# Mutating a helical minibinder against an archaeal PRC-barrel protein

The surface this minibinder covers is a patch of largely hydrophobic strands, flanked by more polar loops and stretches of helix. It belongs to a PRC-barrel domain-containing protein from Archaea, and the 86-residue binder meets it with helices 2 and 3.

Target sequence: MVKRLTNLTGIEIYTEDGCRVGELEDIVIDPENGKILGILIPKPSKKFLKRTNLDTESKIMLPYAAIKSIGDIVLVKNVVLGVKS

Starting binder: SLIEAVIEIVREVLASGDDPAMTEGEIAFLAEQLKFYVAKFYEARRRPSSKEKRRLRNNVKTTFRMFGLSESNAERVFRRLIELLQ

A model of the two together, with the target as the first chain:
């Protein structure tokens, strides 16, 4: 799918099993090769942070490999949720 | 700078482990995430408490899992970050 940058801000992000991650702020590009490194999420949801065992007040970055698809929403692979210890 | 120190930590740890090679851009991207976890301690020149160290360790482990990197390298990076905050 071809999307312009102006159409990507504010897109909602969910895990494959329906956990809301947050809103997309930016797509981060490697300046050396033009490839997508990942995405920036300024306010990750508390539910996502808890499910991933992240305890932070900061923005988070998800690597491109963690993304299943980018379209009308962004889907993130369930593997990022990990296994509870 | 903090980001440059974190980049060097990641580069050095990943060079010695079994994880796949990463480009300099990928290293910088991962380092920026790690910087988010330690910036407040570094800027305030404050050592994390035992609870805060446990939180940092868990955050680093989760981050490495998301990046497809080994837990052993996550542990090595965590220890290097703690040294940086001394």

All structures and binding outcomes here are computer predictions, not measurements. Each design is made from, and compared with, the current lead, meaning the best design so far.

## Design 1: p.Tyr37Phe

Following p.Tyr37Phe, the binder is predicted to bind more strongly. Either ring at this helix 2 position rests against target Thr56, so that contact doesn't explain the gain. Possibly Phe is cheaper to bury, having no hydroxyl to strip of water. This becomes the current lead.

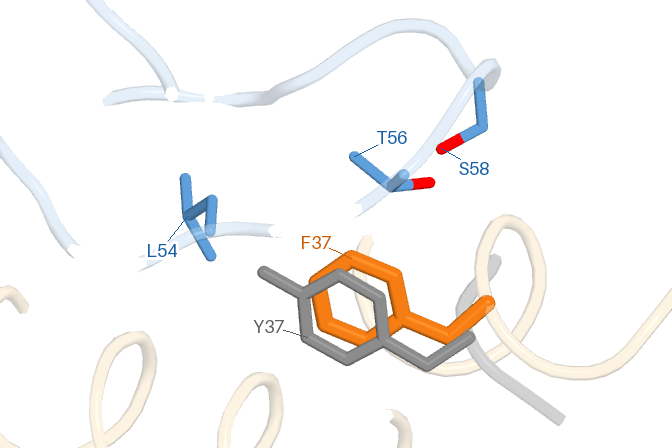
p.Tyr37Phe beside target Leu54, Thr56 and Ser58, with the old side chain gray, the new one orange and target residues blue. Dashes in these pictures mark polar contacts in a single prediction; the text follows the consensus of the predictions, so the two can differ.

## Design 2: p.Glu24Lys, p.Glu32Gln and p.Asn73Ser

What these mutations do, basically, is boost predicted binding. On helix 2, Lys24 grazes target Glu32, where Glu24 had no steady contact, and Gln32 keeps the packing against target Met61. Position 73, on helix 4, stays out of the interface. Shedding negative charge near an acidic target loop may help, but no mutation is tested alone. All three carry forward.

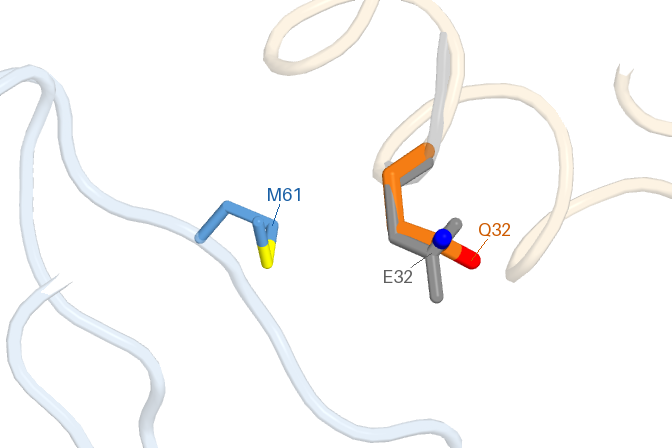
p.Glu32Gln next to target Met61.

## Design 3: p.Arg55Lys

With p.Arg55Lys, the modelled association seems to hold. On helix 3, Lys keeps the packing and salt bridge that Arg makes with target Asp55, suggesting that either positive group will do. The lead retains Arg55.

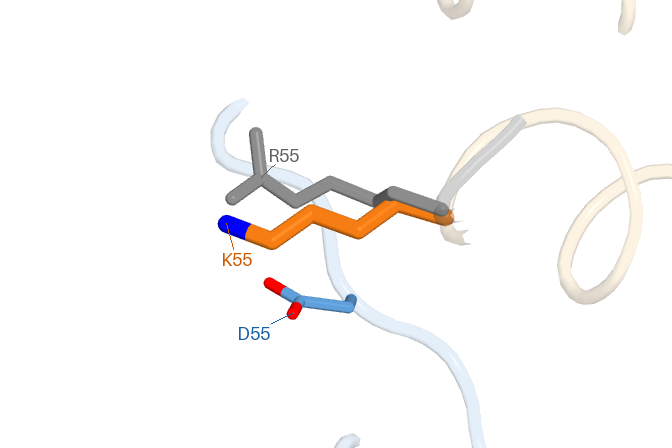
p.Arg55Lys next to target Asp55.

## Design 4: p.Thr23His

Bearing p.Thr23His, the binder is expected to bind with about the same strength. His takes over this loop residue's hydrogen bond to target Asp30, while binder Glu26 loses touch with target Leu37. Thr23 stays.

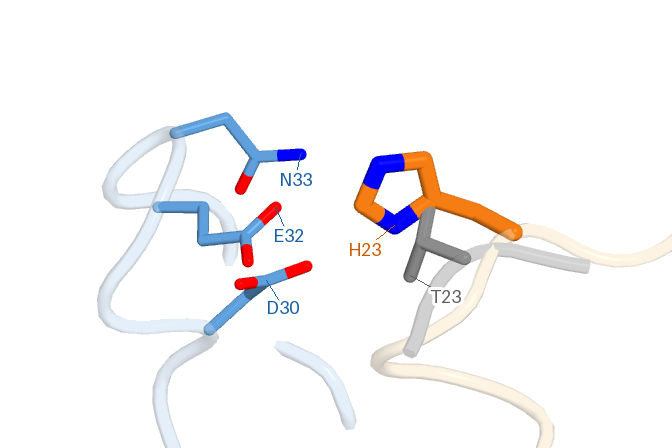
p.Thr23His near target Asp30, Glu32 and Asn33.

## Design 5: p.Phe67Leu

The prediction for p.Phe67Leu: likely on par with the current lead. Both side chains reach from helix 3 to target Pro63, so this nonpolar contact apparently needs no aromatic ring. The lead keeps Phe67.

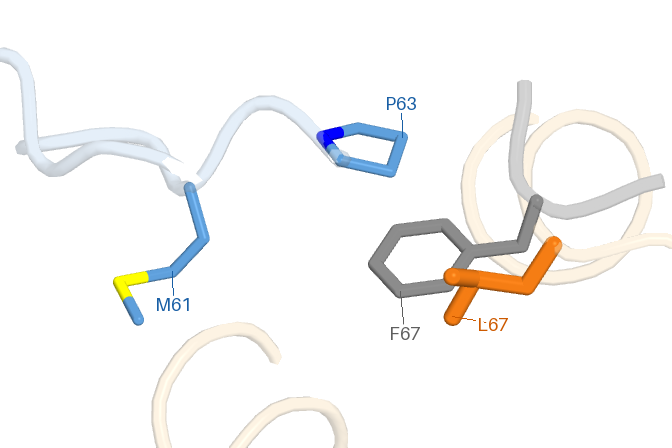
p.Phe67Leu beside target Met61 and Pro63.

## Design 6: p.Phe29Glu, p.Arg55Met and p.Phe67Glu

Following these mutations, predicted binding is far weaker, and no reliable bound arrangement emerges. In the lead, Phe29 on helix 2 covers target Val28, Leu37, Gly38, Met61 and Leu62, and Phe67 meets target Pro63. Burying carboxylates there is probably costly, and Met55 cannot form a salt bridge with target Asp55. The effects can't be separated, and the set is dropped.

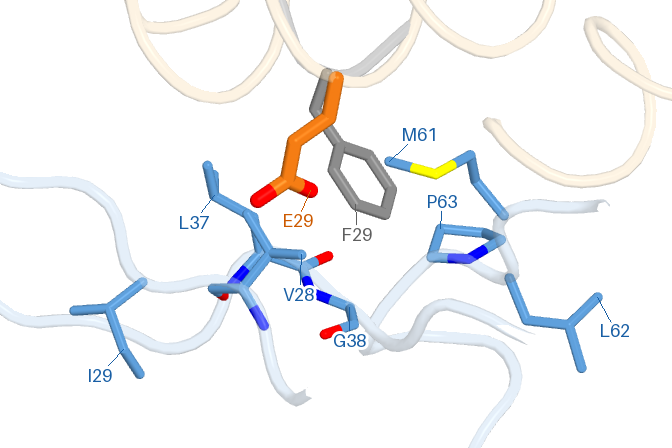
p.Phe29Glu laid onto the earlier pose, with target Val28, Leu37, Met61 and Leu62.

## Design 7: p.Phe29Tyr

What p.Phe29Tyr does is leave predicted binding about as it was. The ring keeps its packing partners, and the hydroxyl adds hydrogen bonds to the backbone of target Ile39 and Leu62. Those bonds may only repay the cost of taking the hydroxyl out of water. Phe29 stays.

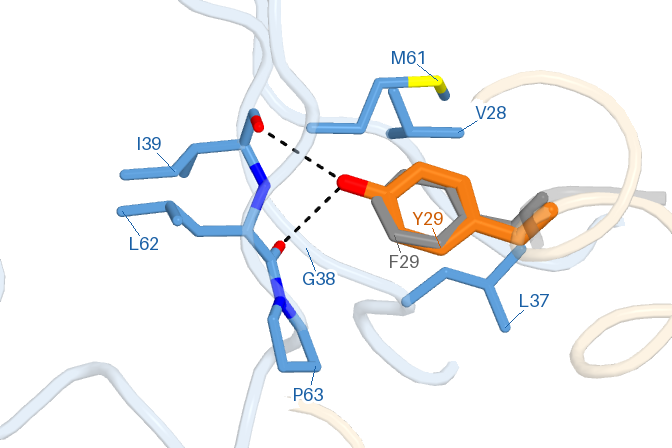
p.Phe29Tyr among target Val28, Leu37, Ile39, Met61 and Leu62.

## Design 8: p.Phe36His

With p.Phe36His, the computed association seems to deteriorate. Phe36, on helix 2, lies across target Leu40, Ser58, Lys59 and Met61, of which His reaches only Ser58. The smaller, more polar ring presumably suits the Leu and Met side chains less well. The lead is unchanged.

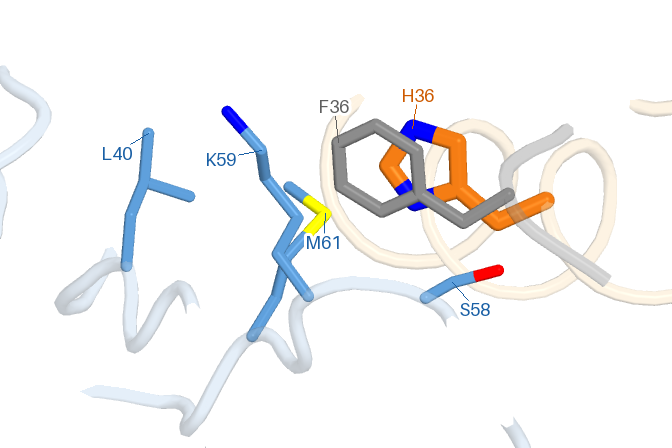
p.Phe36His with target Leu40, Ser58, Lys59 and Met61.

## Design 9: p.Phe29Leu

Bearing p.Phe29Leu, the binder is predicted to bind less strongly. Leu still meets target Val28, Leu37 and Met61 and picks up Pro63, but gives up Gly38 and Leu62. Since Tyr is tolerated, a flat ring seems to fit these strands better than a branched chain. Phe29 is kept.

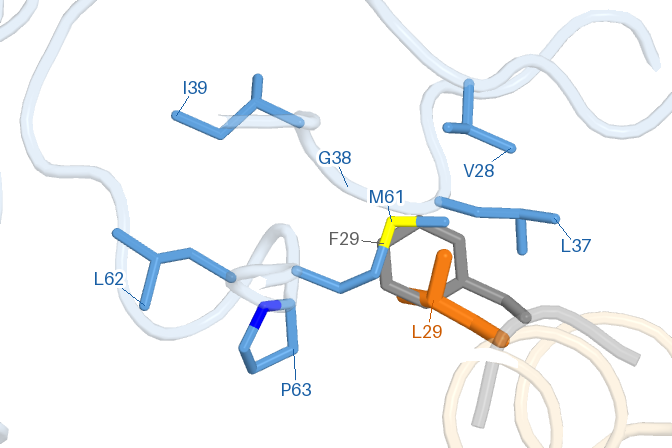
p.Phe29Leu among target Val28, Leu37, Gly38, Met61, Leu62 and Pro63.

## Design 10: p.Phe36Arg, p.Met66Gln and p.Phe67Ala

The prediction for this trio: likely a far poorer binder than the current lead. The complex is too uncertain to read new contacts from. In the lead, Met66 on helix 3 nestles against target Thr52, Leu62, Pro63 and Val80, and both phenylalanines cover nonpolar surface too. Losing so much hydrophobic packing at once is the probable cause. None is kept.

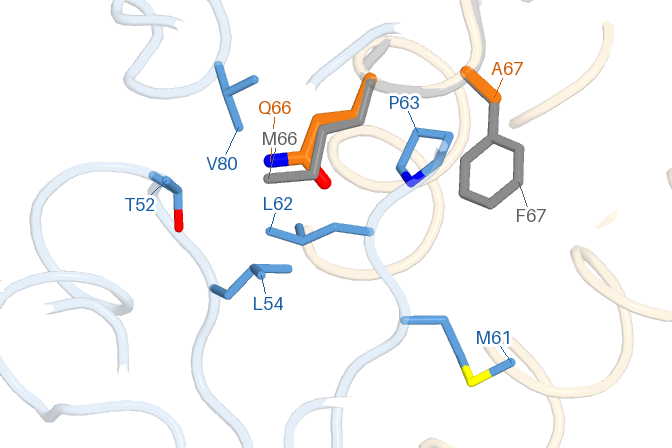
p.Met66Gln and p.Phe67Ala laid onto the earlier pose, with target Thr52, Leu62, Pro63 and Val80.

## Design 11: p.Gly25Arg, p.Glu26Leu and p.Phe29Ala

Following these helix 2 mutations, the binder is modelled to bind far more weakly, in a shifted position. Ala29 only brushes target Met61, and Leu26 lacks Glu26's contact with target Leu37. Arg25 packs against that leucine, which Gly25 only grazed, and hydrogen-bonds to the backbone of target Ile36. The missing ring is a plausible culprit, though the other mutations may contribute. The lead stands.

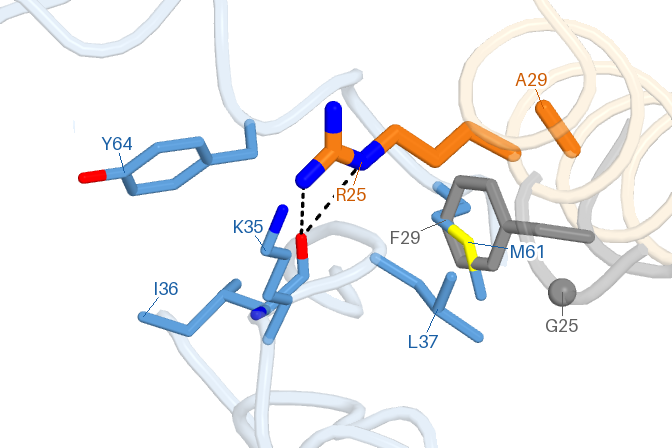
p.Phe29Ala and p.Gly25Arg near target Ile36, Leu37 and Met61, with the old binder laid onto the new pose.

## Design 12: p.Thr62Ser and p.Met66Ile

What this helix 3 pair does is boost predicted binding. Ser62 keeps Thr's contact with target Leu54 and adds hydrogen bonds to the backbone of target Thr52 and Asn53. Ile66 retains target Thr52, Pro63 and Val80 but loses Leu62. The smaller Ser may approach the backbone more easily, and Ile has less flexibility to lose than Met, but neither can be credited alone. Both carry forward.

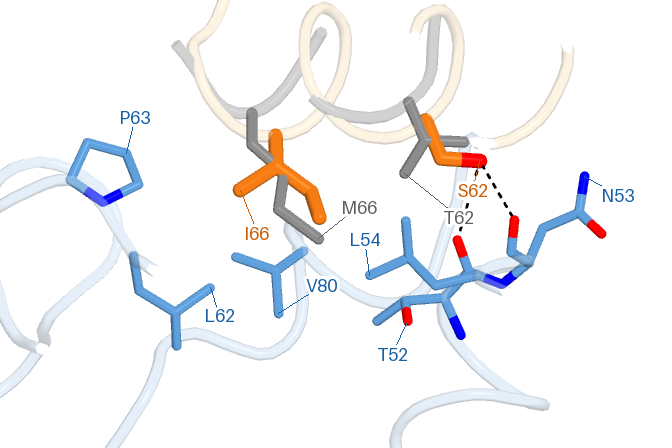
p.Thr62Ser and p.Met66Ile with target Thr52, Asn53, Leu54, Pro63 and Val80.

## Design 13: p.Glu26Arg and p.Ile66Glu

With these mutations, the modelled association seems to deteriorate sharply. Arg26 drops the contact with target Leu37, and Glu66 only skims target Thr52 and Val79, abandoning Ile's packing. A charge in that mostly nonpolar site is probably unwelcome, though Arg26 may share the blame. Neither is kept.

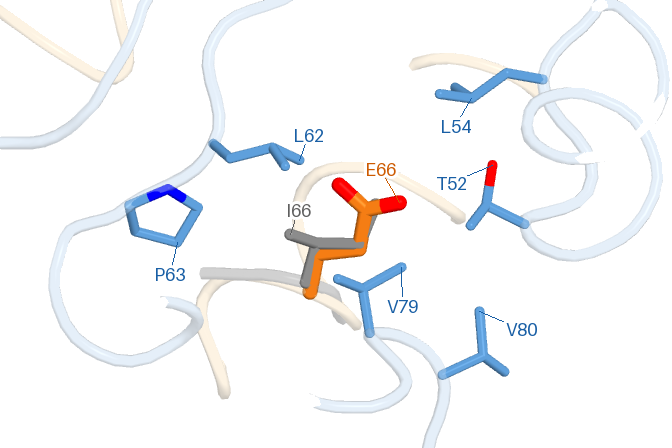
p.Ile66Glu near target Thr52, Pro63, Val79 and Val80.

## Design 14: p.Phe36Ala and p.Ile66Phe

Bearing both substitutions, the binder shows roughly unchanged predicted strength. Ala36 loses target Leu40, Lys59 and Met61, while Phe66 keeps Ile's partners and adds target Phe48, Leu54 and Leu62. Extra packing at one site may offset the loss at the other. The lead stays as it is.

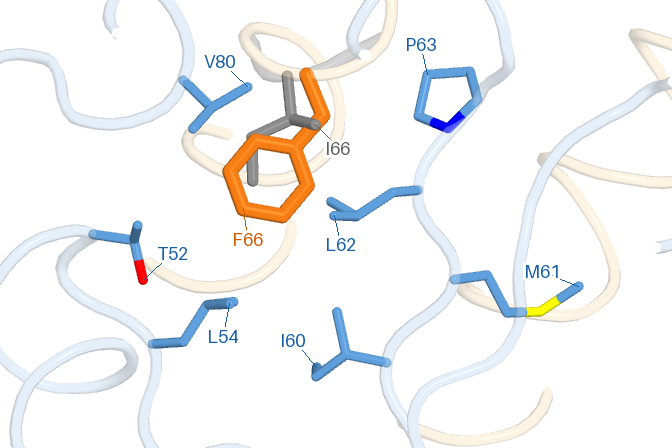
p.Ile66Phe among target Thr52, Leu54, Leu62, Pro63 and Val80.

## Design 15: p.Glu26Lys, p.Phe29Leu and p.Ser62Arg

The prediction for these three: likely a poorer binder than the current lead. Lys26 hardly reaches target Leu37, and Leu29 again misses target Gly38 and Leu62. Arg62 leans on target Asn53 and Leu54 without Ser's backbone hydrogen bonds. Leu29 is unfavorable by itself in design 9, so it could account for the drop. The set is discarded.

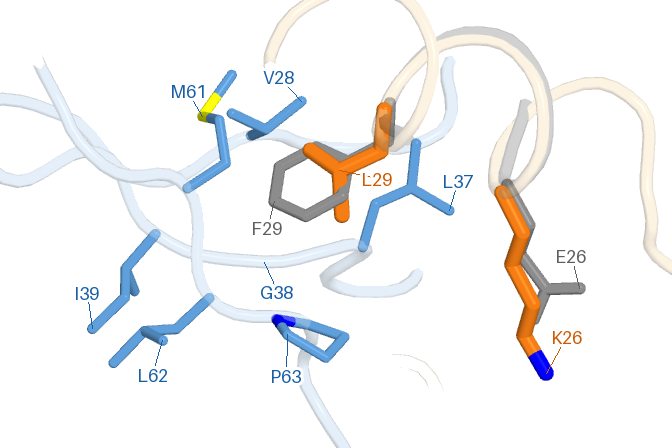
p.Phe29Leu and p.Glu26Lys with target Val28, Leu37, Gly38, Met61 and Leu62.

## Design 16: p.Gln33Ser

Following p.Gln33Ser, the binder is expected to bind about as strongly as before. Gln33, on helix 2, hydrogen-bonds to the backbone of target Lys59 and Met61 and touches Ile60 and Met61. Ser keeps only the Met61 packing, so those bonds seem to bring little net benefit. Gln33 stays.

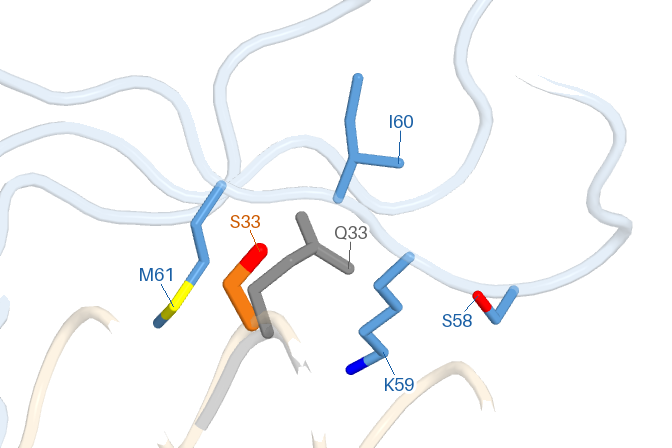
p.Gln33Ser beside target Ser58, Lys59, Ile60 and Met61.

## The resulting binder

Design 12 is the overall best, with far better predicted binding than the start. It carries p.Glu24Lys, p.Glu32Gln, p.Tyr37Phe, p.Thr62Ser, p.Met66Ile and p.Asn73Ser.

Final sequence: SLIEAVIEIVREVLASGDDPAMTKGEIAFLAQQLKFFVAKFYEARRRPSSKEKRRLRNNVKSTFRIFGLSESSAERVFRRLIELLQ

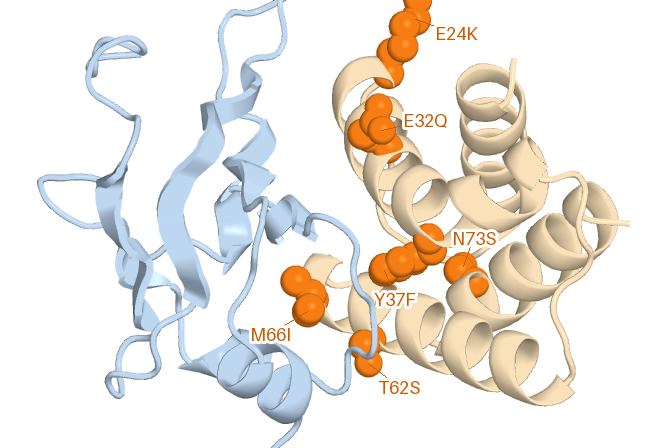
The final complex, with the target pale blue, the binder pale orange and side chains that differ from the start as orange spheres.

## What this target wants

The predictions favor an aromatic ring, Phe or Tyr, at binder position 29, over the target strands around Leu37 and Met61. They also favor a hydrophobic residue at binder position 66, facing target Pro63 and Val80. Elsewhere on the binder, Phe is preferred to His at 36 and to Tyr at 37, while Phe or Leu serves at 67.

Around that core, the favored binder pairs Ile66 with a small hydrogen-bonding Ser62, and has a less acidic helix 2, a change tested only together with Ser73. Binder positions 23, 33 and 55 tolerate the polar swaps tried, and extra hydrogen bonds don't guarantee a predicted gain.

The predictions argue against shrinking binder residue 29, putting charges into the hydrophobic contacts, or removing several nonpolar side chains at once.